User: The target is a periplasmic or secreted lipoprotein from Pelotomaculum, possibly just one domain of it.

Target sequence: MGVTFTFEDIREICRRLGLSVRKSRNNYVLEGTDSEGNFLRVSVHWKADGRNLAKGTVSQIAKDLGFKDVADMRGFLQNKKRKR

Starting nanobody, numbered sequentially along the chain: QVQLVESGGGSVQAGGSLRLSCAASGSINPNTIMAWFRQAPGKGREGVAVIDGDTAYADAVKGRFTISQDNAKNTLYLQMNSLKPEDTAMYYCAALISGSVLRARLRISDFDYWGQGTQVTVSS

The predicted pose of the binder on its target:
Amino acid sequence: MGVTFTFEDIREICRRLGLSVRKSRNNYVLEGTDSEGNFLRVSVHWKADGRNLAKGTVSQIAKDLGFKDVADMRGFLQNKKRKR
Amino acid sequence: QVQLVESGGGSVQAGGSLRLSCAASGSINPNTIMAWFRQAPGKGREGVAVIDGDTAYADAVKGRFTISQDNAKNTLYLQMNSLKPEDTAMYYCAALISGSVLRARLRISDFDYWGQGTQVTVSS
């Protein structure tokens, strides 16, 4: 409810994690490998009616990218020296 | 049920190129996810490139390696350009037959079939 992320926030997080962001049909795909060498491919449905991602989508992205929760991901974004 | 055989490995100087091939036989279907993994001495096996209609690459190889597929020949390729000594590893072809389900993470343990590997050695 109180914490929101834009698509541009997610792009910056991905850039710092070494992940690519691309458009595929109706989705954006966040992709690459994690620190354990597993492939990551996170599909995000972007709706034309909003710039903020839905709260549930943000929560799933945080888990899929390896953050503890949304707050952890916010902290990563805000601290530019943090590595993961 | 599925056999994967890699070829095209070898020794090359830094800056060189190699093209790896993986011949697949047996029960391959259109939903199969194909991937290349690699394992350097003393390191864990890690993903390099994956294809299932779309592609994804490890950050270390993006822009230098290209995964592609010839469905008519059931053959997976990895074009490796601008090779660096840190690309030295055993390269493995892998297949995930039941890969139609969207997953955020494709782990090494998710892949059903593996080739024997082909060695790539890049000297400085």

Expert: All structures and outcomes here are computed predictions, and real binding may differ.

User: Does A56I+R105K make the binder less effective at binding the target?

Expert: No, it is predicted to be far more effective, and becomes the baseline. In CDR2, Ala56 only grazes target Glu31 and Phe39, whereas the larger Ile56 packs against both, plus Gly32 and Arg41. In CDR3, Lys105 keeps arginine's salt bridge to target Asp34 but drops a hydrogen bond to the Asp64 backbone. Fuller packing plausibly explains the gain, though neither change is isolated.

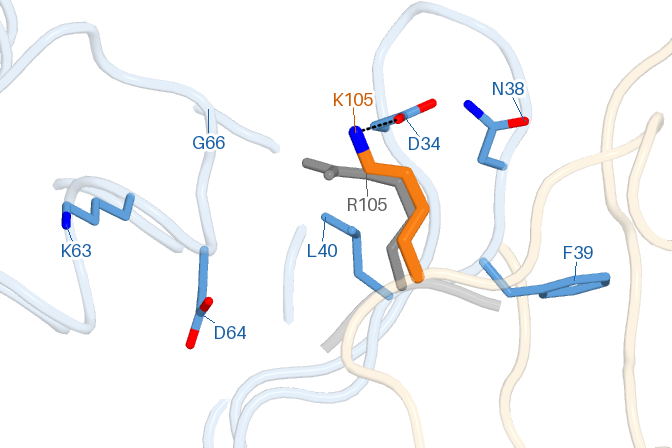
R105K beside target Asp34, Asn38, Leu40 and Asp64, with the old side chain gray, the new one orange and target residues blue. Throughout, dashed lines are the polar contacts of just the one model drawn; some don't hold up in repeat predictions, and the text doesn't count them.

User: How does A104P affect the bound state?

Expert: Its predicted stability is about the same, so the baseline stays. This CDR3 position makes a backbone-to-backbone hydrogen bond with target Arg41, which proline preserves despite its restrictive ring.

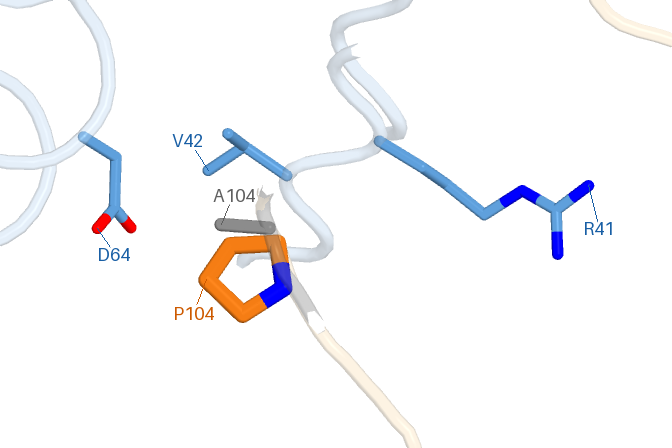
A104P with target Arg41, Val42 and Asp64.

User: What is the expected outcome of D54N+A104P?

Expert: Likely improved binding, and both changes join the baseline. Pro104 again keeps its backbone bond. In CDR2, Asp54 has a salt bridge to target Arg22, which neutral Asn54 hardly reaches. Since proline alone makes little difference, D54N seems to matter, alone or with it, but the contacts don't explain why giving up a salt bridge helps.

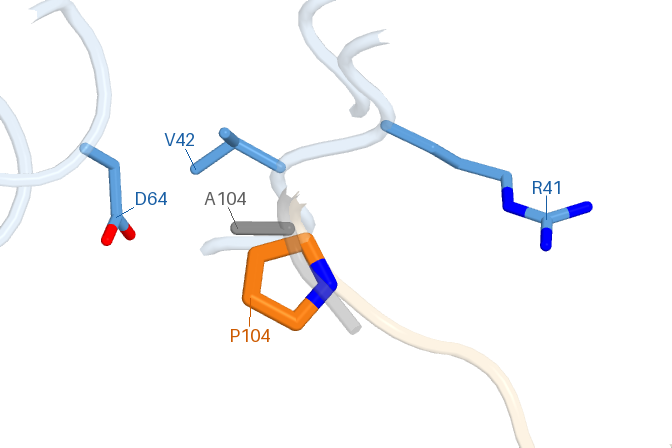
The A104P change of this pair, with target Arg41, Val42 and Asp64.

User: True or false: Y57K+D59G changes binding very little.

Expert: False; predicted binding deteriorates sharply. Both tyrosine and lysine at CDR2 position 57 only skim the target, while Gly59 loses Asp59's packing on target Gly18. The binder's Asp52 also loses its salt bridge to target Arg41, and Ile56 its packing on Glu31 and Gly32, suggesting that the pair unsettles CDR2 more widely.

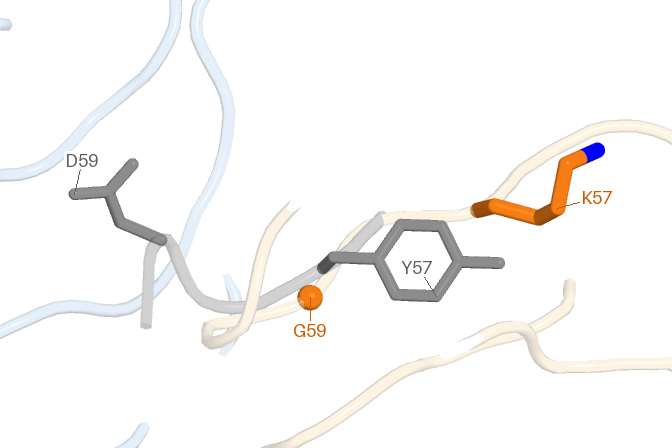
Y57K+D59G, with the old binder overlaid on the new pose and no target residue near enough to draw.

User: Imagine a mutant with I56V+K105T. How would its affinity compare?

Expert: Lower than the baseline's, by prediction. Valine is a carbon smaller than isoleucine and no longer reaches target Arg41. Thr105 still packs on target Asn38 and Leu40 but has no charge to pair with Asp34. Either loss could contribute.

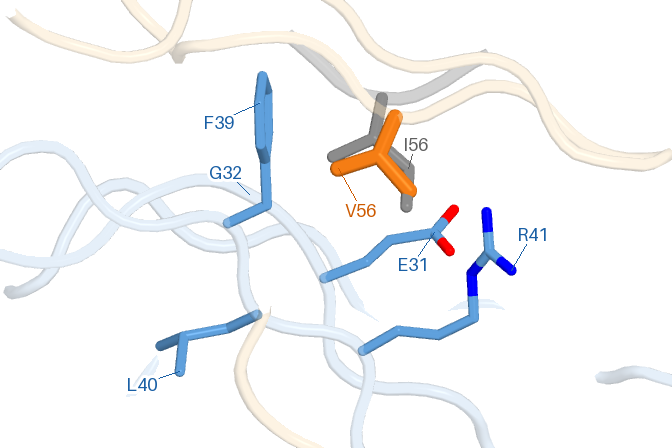
I56V with target Glu31, Gly32, Phe39 and Arg41.

User: Does Y57M+D59I make the binder less effective?

Expert: Yes, in the prediction. Met57 touches the target only faintly, as tyrosine does, and Ile59 rests on target Gly18 just like aspartate. The binder's Asn54 even gains packing on target Arg22, so the contacts leave this decline unexplained.

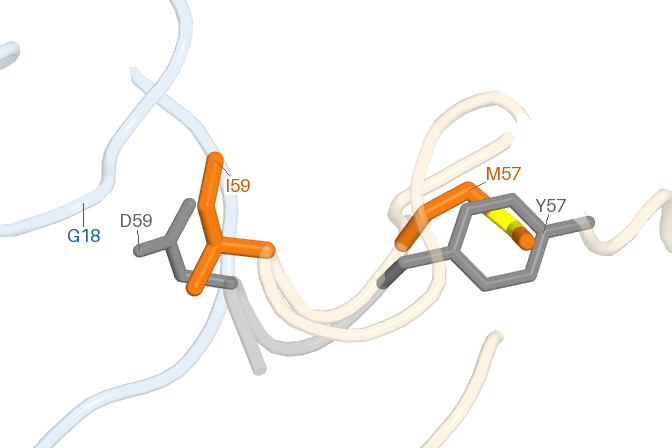
Y57M+D59I near target Gly18.

User: What does D52N+K105T do to the bound state?

Expert: It is predicted to destabilise it. CDR2's Asn52 trades a salt bridge to target Arg41 for a hydrogen bond from its own backbone, and Thr105 gives up the bridge to target Asp34. The binder's Asn54 picks up hydrogen bonds to target Glu31 and Arg41, apparently too little to replace the charge pairing.

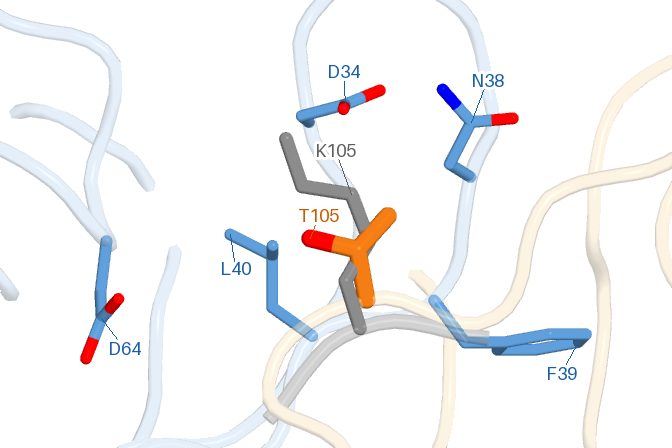
K105T with target Asp34, Asn38 and Leu40.

User: What outcome is expected for R103Y?

Expert: Likely improved binding, and this mutant becomes the baseline. In CDR3, Arg103 scarcely meets target Arg41, another positive charge, whereas tyrosine packs against it. An aromatic ring suits arginine's flat, charged end and avoids repulsion, which probably helps. The backbones of binder Asp52 and Asn54 also gain hydrogen bonds to Arg41, and Asn54 packs on target Arg22.

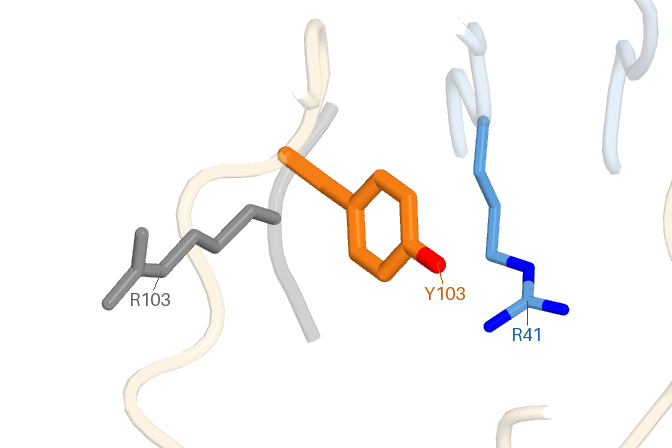
R103Y beside target Arg41.

User: True or false: L106W has little effect on binding.

Expert: False; modelled binding deteriorates. Tryptophan keeps this CDR3 position's backbone-to-backbone hydrogen bond with target Phe39 and adds packing against it. The contacts show no loss, though the bulky ring may fit awkwardly where the binder's Ala35, Phe37 and Val50 already surround Phe39.

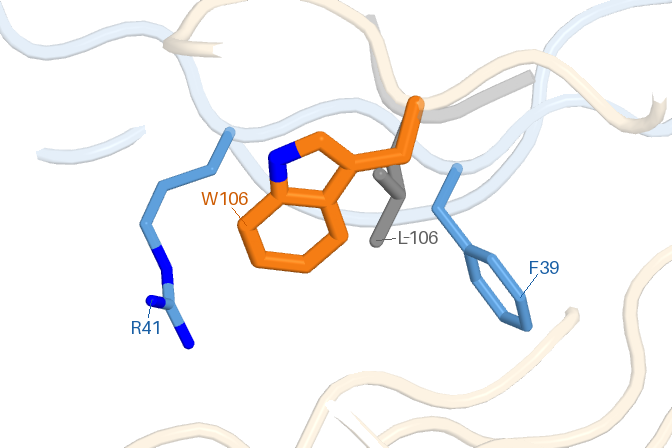
L106W with target Phe39 and Arg41.

User: How would affinity compare with K105T+L106W?

Expert: Predicted affinity is lower. Trp106 again packs on target Phe39, while Thr105 loses target Asp34 and Leu40, retaining only Asn38. The CDR2 backbone bonds to target Arg41 also go. Tryptophan alone is already unfavourable, so threonine's share is unclear.

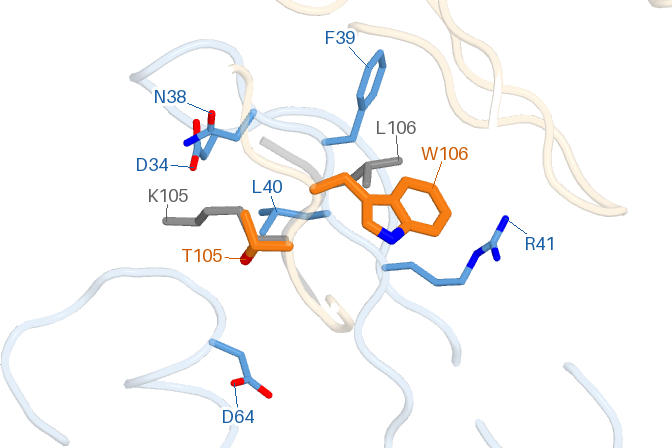
K105T+L106W with target Asp34, Asn38, Phe39, Leu40 and Arg41.

User: Is the binder less effective with V50F+L106W?

Expert: No, it is predicted to be about equally effective, and the baseline stays. CDR2's Phe50 packs on target Phe39 as valine does, and Trp106 packs on both Phe39 and Arg41. The binder's Tyr103 gains contact with target Val42 and Ser43, and framework Lys62 bonds to target Ser20. These gains may offset the loss of the CDR2 backbone bonds and of Pro104's packing on Val42.

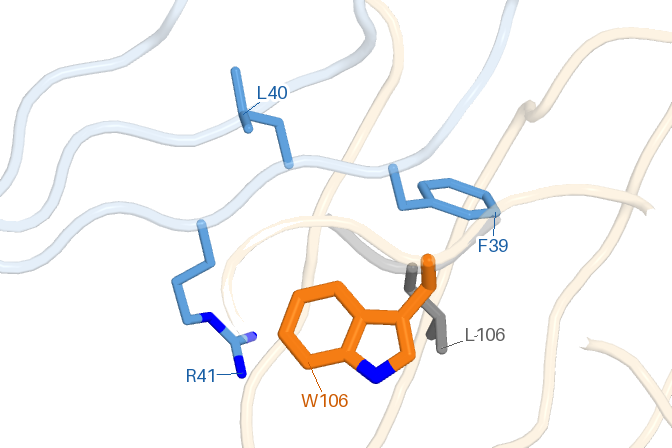
L106W with target Phe39, Leu40 and Arg41.

User: How would you characterise the impact of P104M+L106Y on the bound state?

Expert: It is strongly destabilised in the prediction. Both positions keep their backbone bonds, and Tyr106 adds packing on target Phe39. But Met104 lacks proline's contact with target Val42, and CDR2 loses its packing on Arg22 and backbone bonds to Arg41. A looser loop and a bulkier ring could each be responsible.

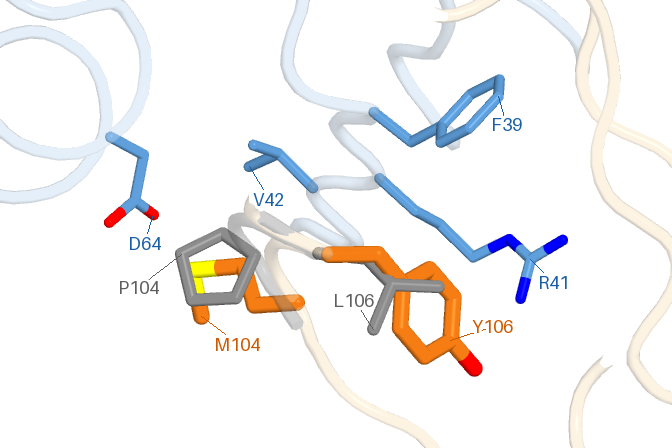
P104M+L106Y with target Phe39, Arg41, Val42 and Asp64.

User: What is the expected outcome of V50F alone?

Expert: Likely impaired binding. Phenylalanine still packs on target Phe39, but binder Tyr103 comes off target Arg41 and the CDR2 backbone bonds disappear, perhaps through crowding. V50F and L106W are thus each unfavourable alone yet neutral together, so their effects don't simply add.

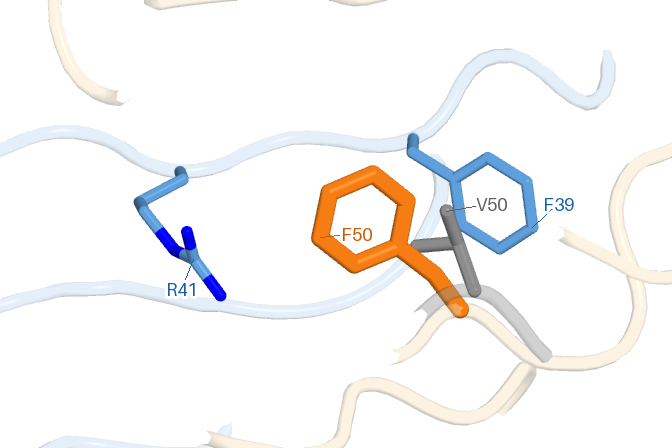
V50F with target Phe39 and Arg41.

User: True or false: K105T by itself hardly alters binding.

Expert: False; predicted binding deteriorates greatly and the pose shifts. Threonine loses target Asp34, Asn38 and Leu40, and merely brushes Arg41. The binder's Ala35 leaves target Phe39, while Leu102 and Tyr103 find target Arg25 and Ser24. This suggests that lysine's length and charge help anchor CDR3, although threonine costs less in the paired mutants.

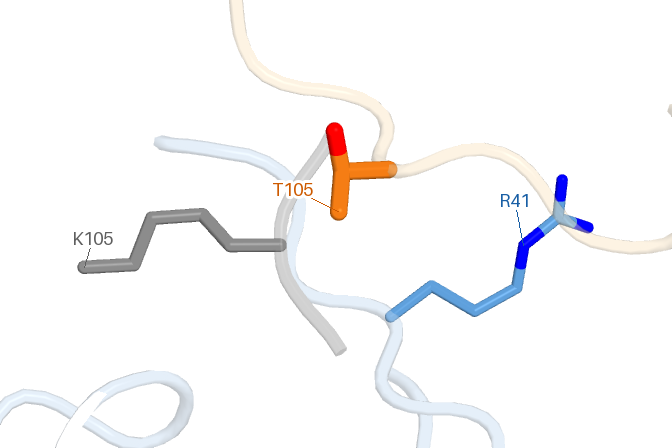
K105T near target Arg41, with the old binder overlaid on the new pose.

User: Suppose the binder carries Y103T+K105D. How would its affinity compare?

Expert: It is expected to be much lower. Thr103 is too short to replace tyrosine's packing on target Arg41. Asp105 makes no lasting target contact, plausibly because Asp34 repels the reversed charge. The binder's Pro104 also comes away from target Val42.

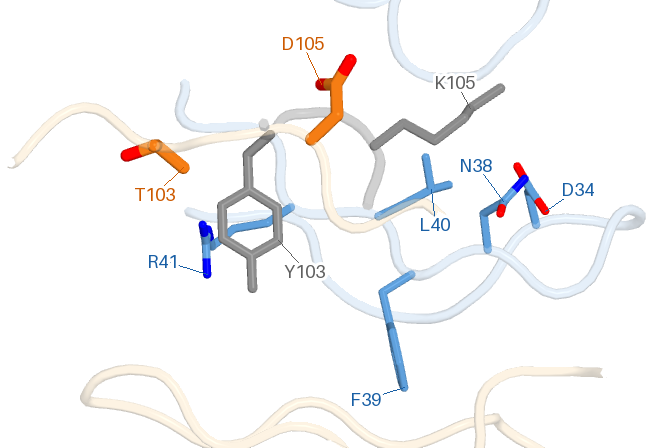
Y103T+K105D with target Asp34, Asn38, Leu40 and Arg41.

User: Does N54Y+D59N make the binder less effective?

Expert: Yes, it is predicted to. Asn54 packs on target Arg22 and bonds through its backbone to Arg41, whereas Tyr54 only grazes them. Asn59 keeps the contact with target Gly18. The visible losses point to position 54, but the changes aren't separated.

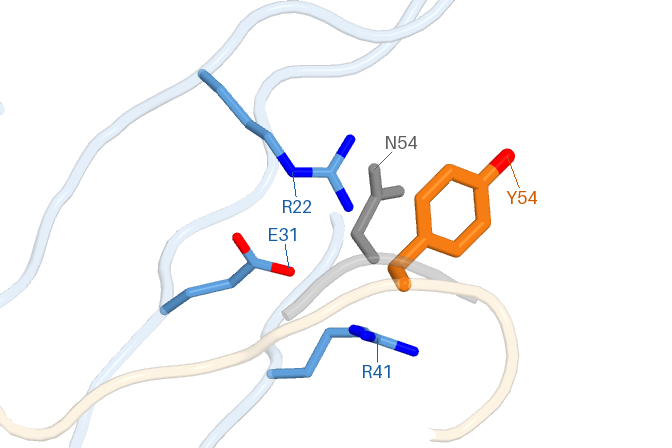
N54Y with target Arg22, Glu31 and Arg41.

User: What is the impact of Y103D on the bound state?

Expert: The prediction is strong destabilisation, with a shifted pose. Aspartate forms a salt bridge to target Arg22, bonds to Ser24 and packs on Val29 and Arg41. Meanwhile, binder Ala35 loses target Phe39 and the CDR2 backbone bonds go. The new local contacts seem to come at the expense of the overall fit.

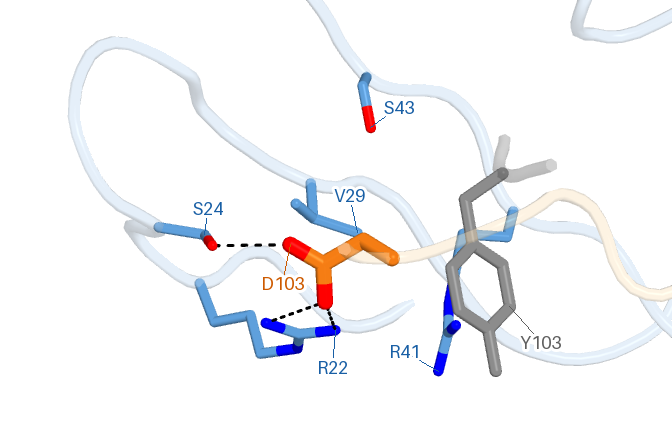
Y103D with target Arg22, Ser24, Val29 and Arg41, the old binder overlaid on the new pose.

User: What outcome is expected for N31I?

Expert: Likely comparable binding, so the baseline stays. Neither side chain at this CDR1 position makes lasting contact with the target. The CDR2 backbone bonds to target Arg41 vanish here too, along with Asn54's packing on Arg22, so their loss alone is a weak explanation for other mutants' declines.

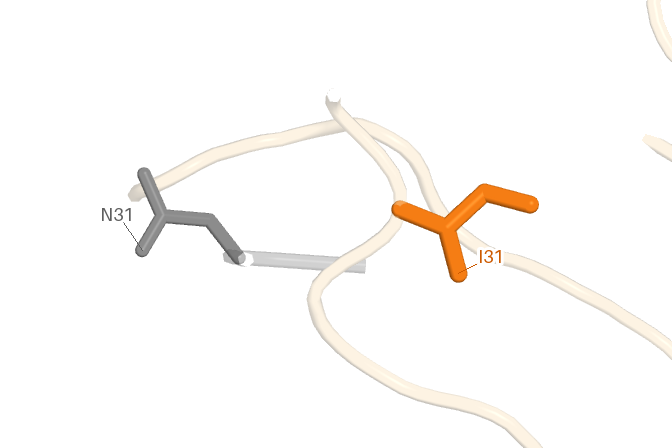
N31I, with the old binder overlaid on the new pose and no target residue within drawing range.

User: True or false: V50A+P104L makes little difference to binding.

Expert: False; computed binding deteriorates. Ala50 still meets target Phe39, though with less side chain to offer. Leu104 keeps the backbone bond to target Arg41 and packing on Asp64 but, like methionine, misses Val42. Either change may loosen the fit.

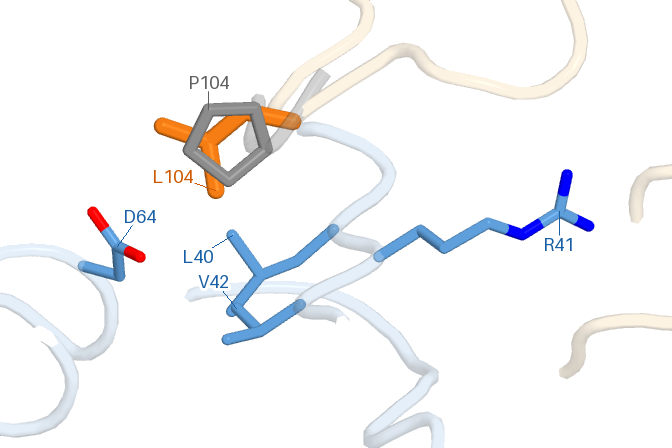
P104L with target Arg41, Val42 and Asp64.

User: Which design is best overall, and what does this target want?

Expert: The best carries D54N+A56I+R103Y+P104 in the sense of A104P, together with R105K. It is predicted to bind far better than the start, with a confidently modelled interface.

Final sequence: QVQLVESGGGSVQAGGSLRLSCAASGSINPNTIMAWFRQAPGKGREGVAVIDGNTIYADAVKGRFTISQDNAKNTLYLQMNSLKPEDTAMYYCAALISGSVLYPKLRISDFDYWGQGTQVTVSS

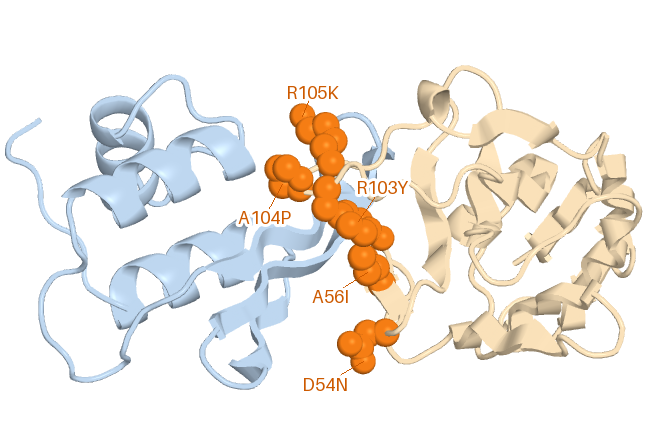
The whole final complex, with the target pale blue, the binder pale orange and side chains that differ from the start as orange spheres.

The predictions favor a binder built around the target strand from Asn38 to Val42. The backbones of binder positions 104 and 106 pair with target Arg41 and Phe39, and framework Gly47 bonds to target Gly37. Around Phe39, they favor the binder's Ala35 and Phe37 with medium-sized hydrophobic residues: Val50, Ile56 and Leu106. Target Arg41 is best served by an acid at binder position 52 and an aromatic ring at 103, and target Asp34 by a long, positive side chain at 105. Compact residues suit 54 and 104, with asparagine and proline favored as a pair.

They disfavor short or acidic side chains at 103 and 105, and a lone bulky aromatic at 50 or 106. Tyr57 and Asp59 are best kept, since replacing them together fares poorly. An added salt bridge or extra packing is not enough to improve predicted binding unless the overall fit is preserved.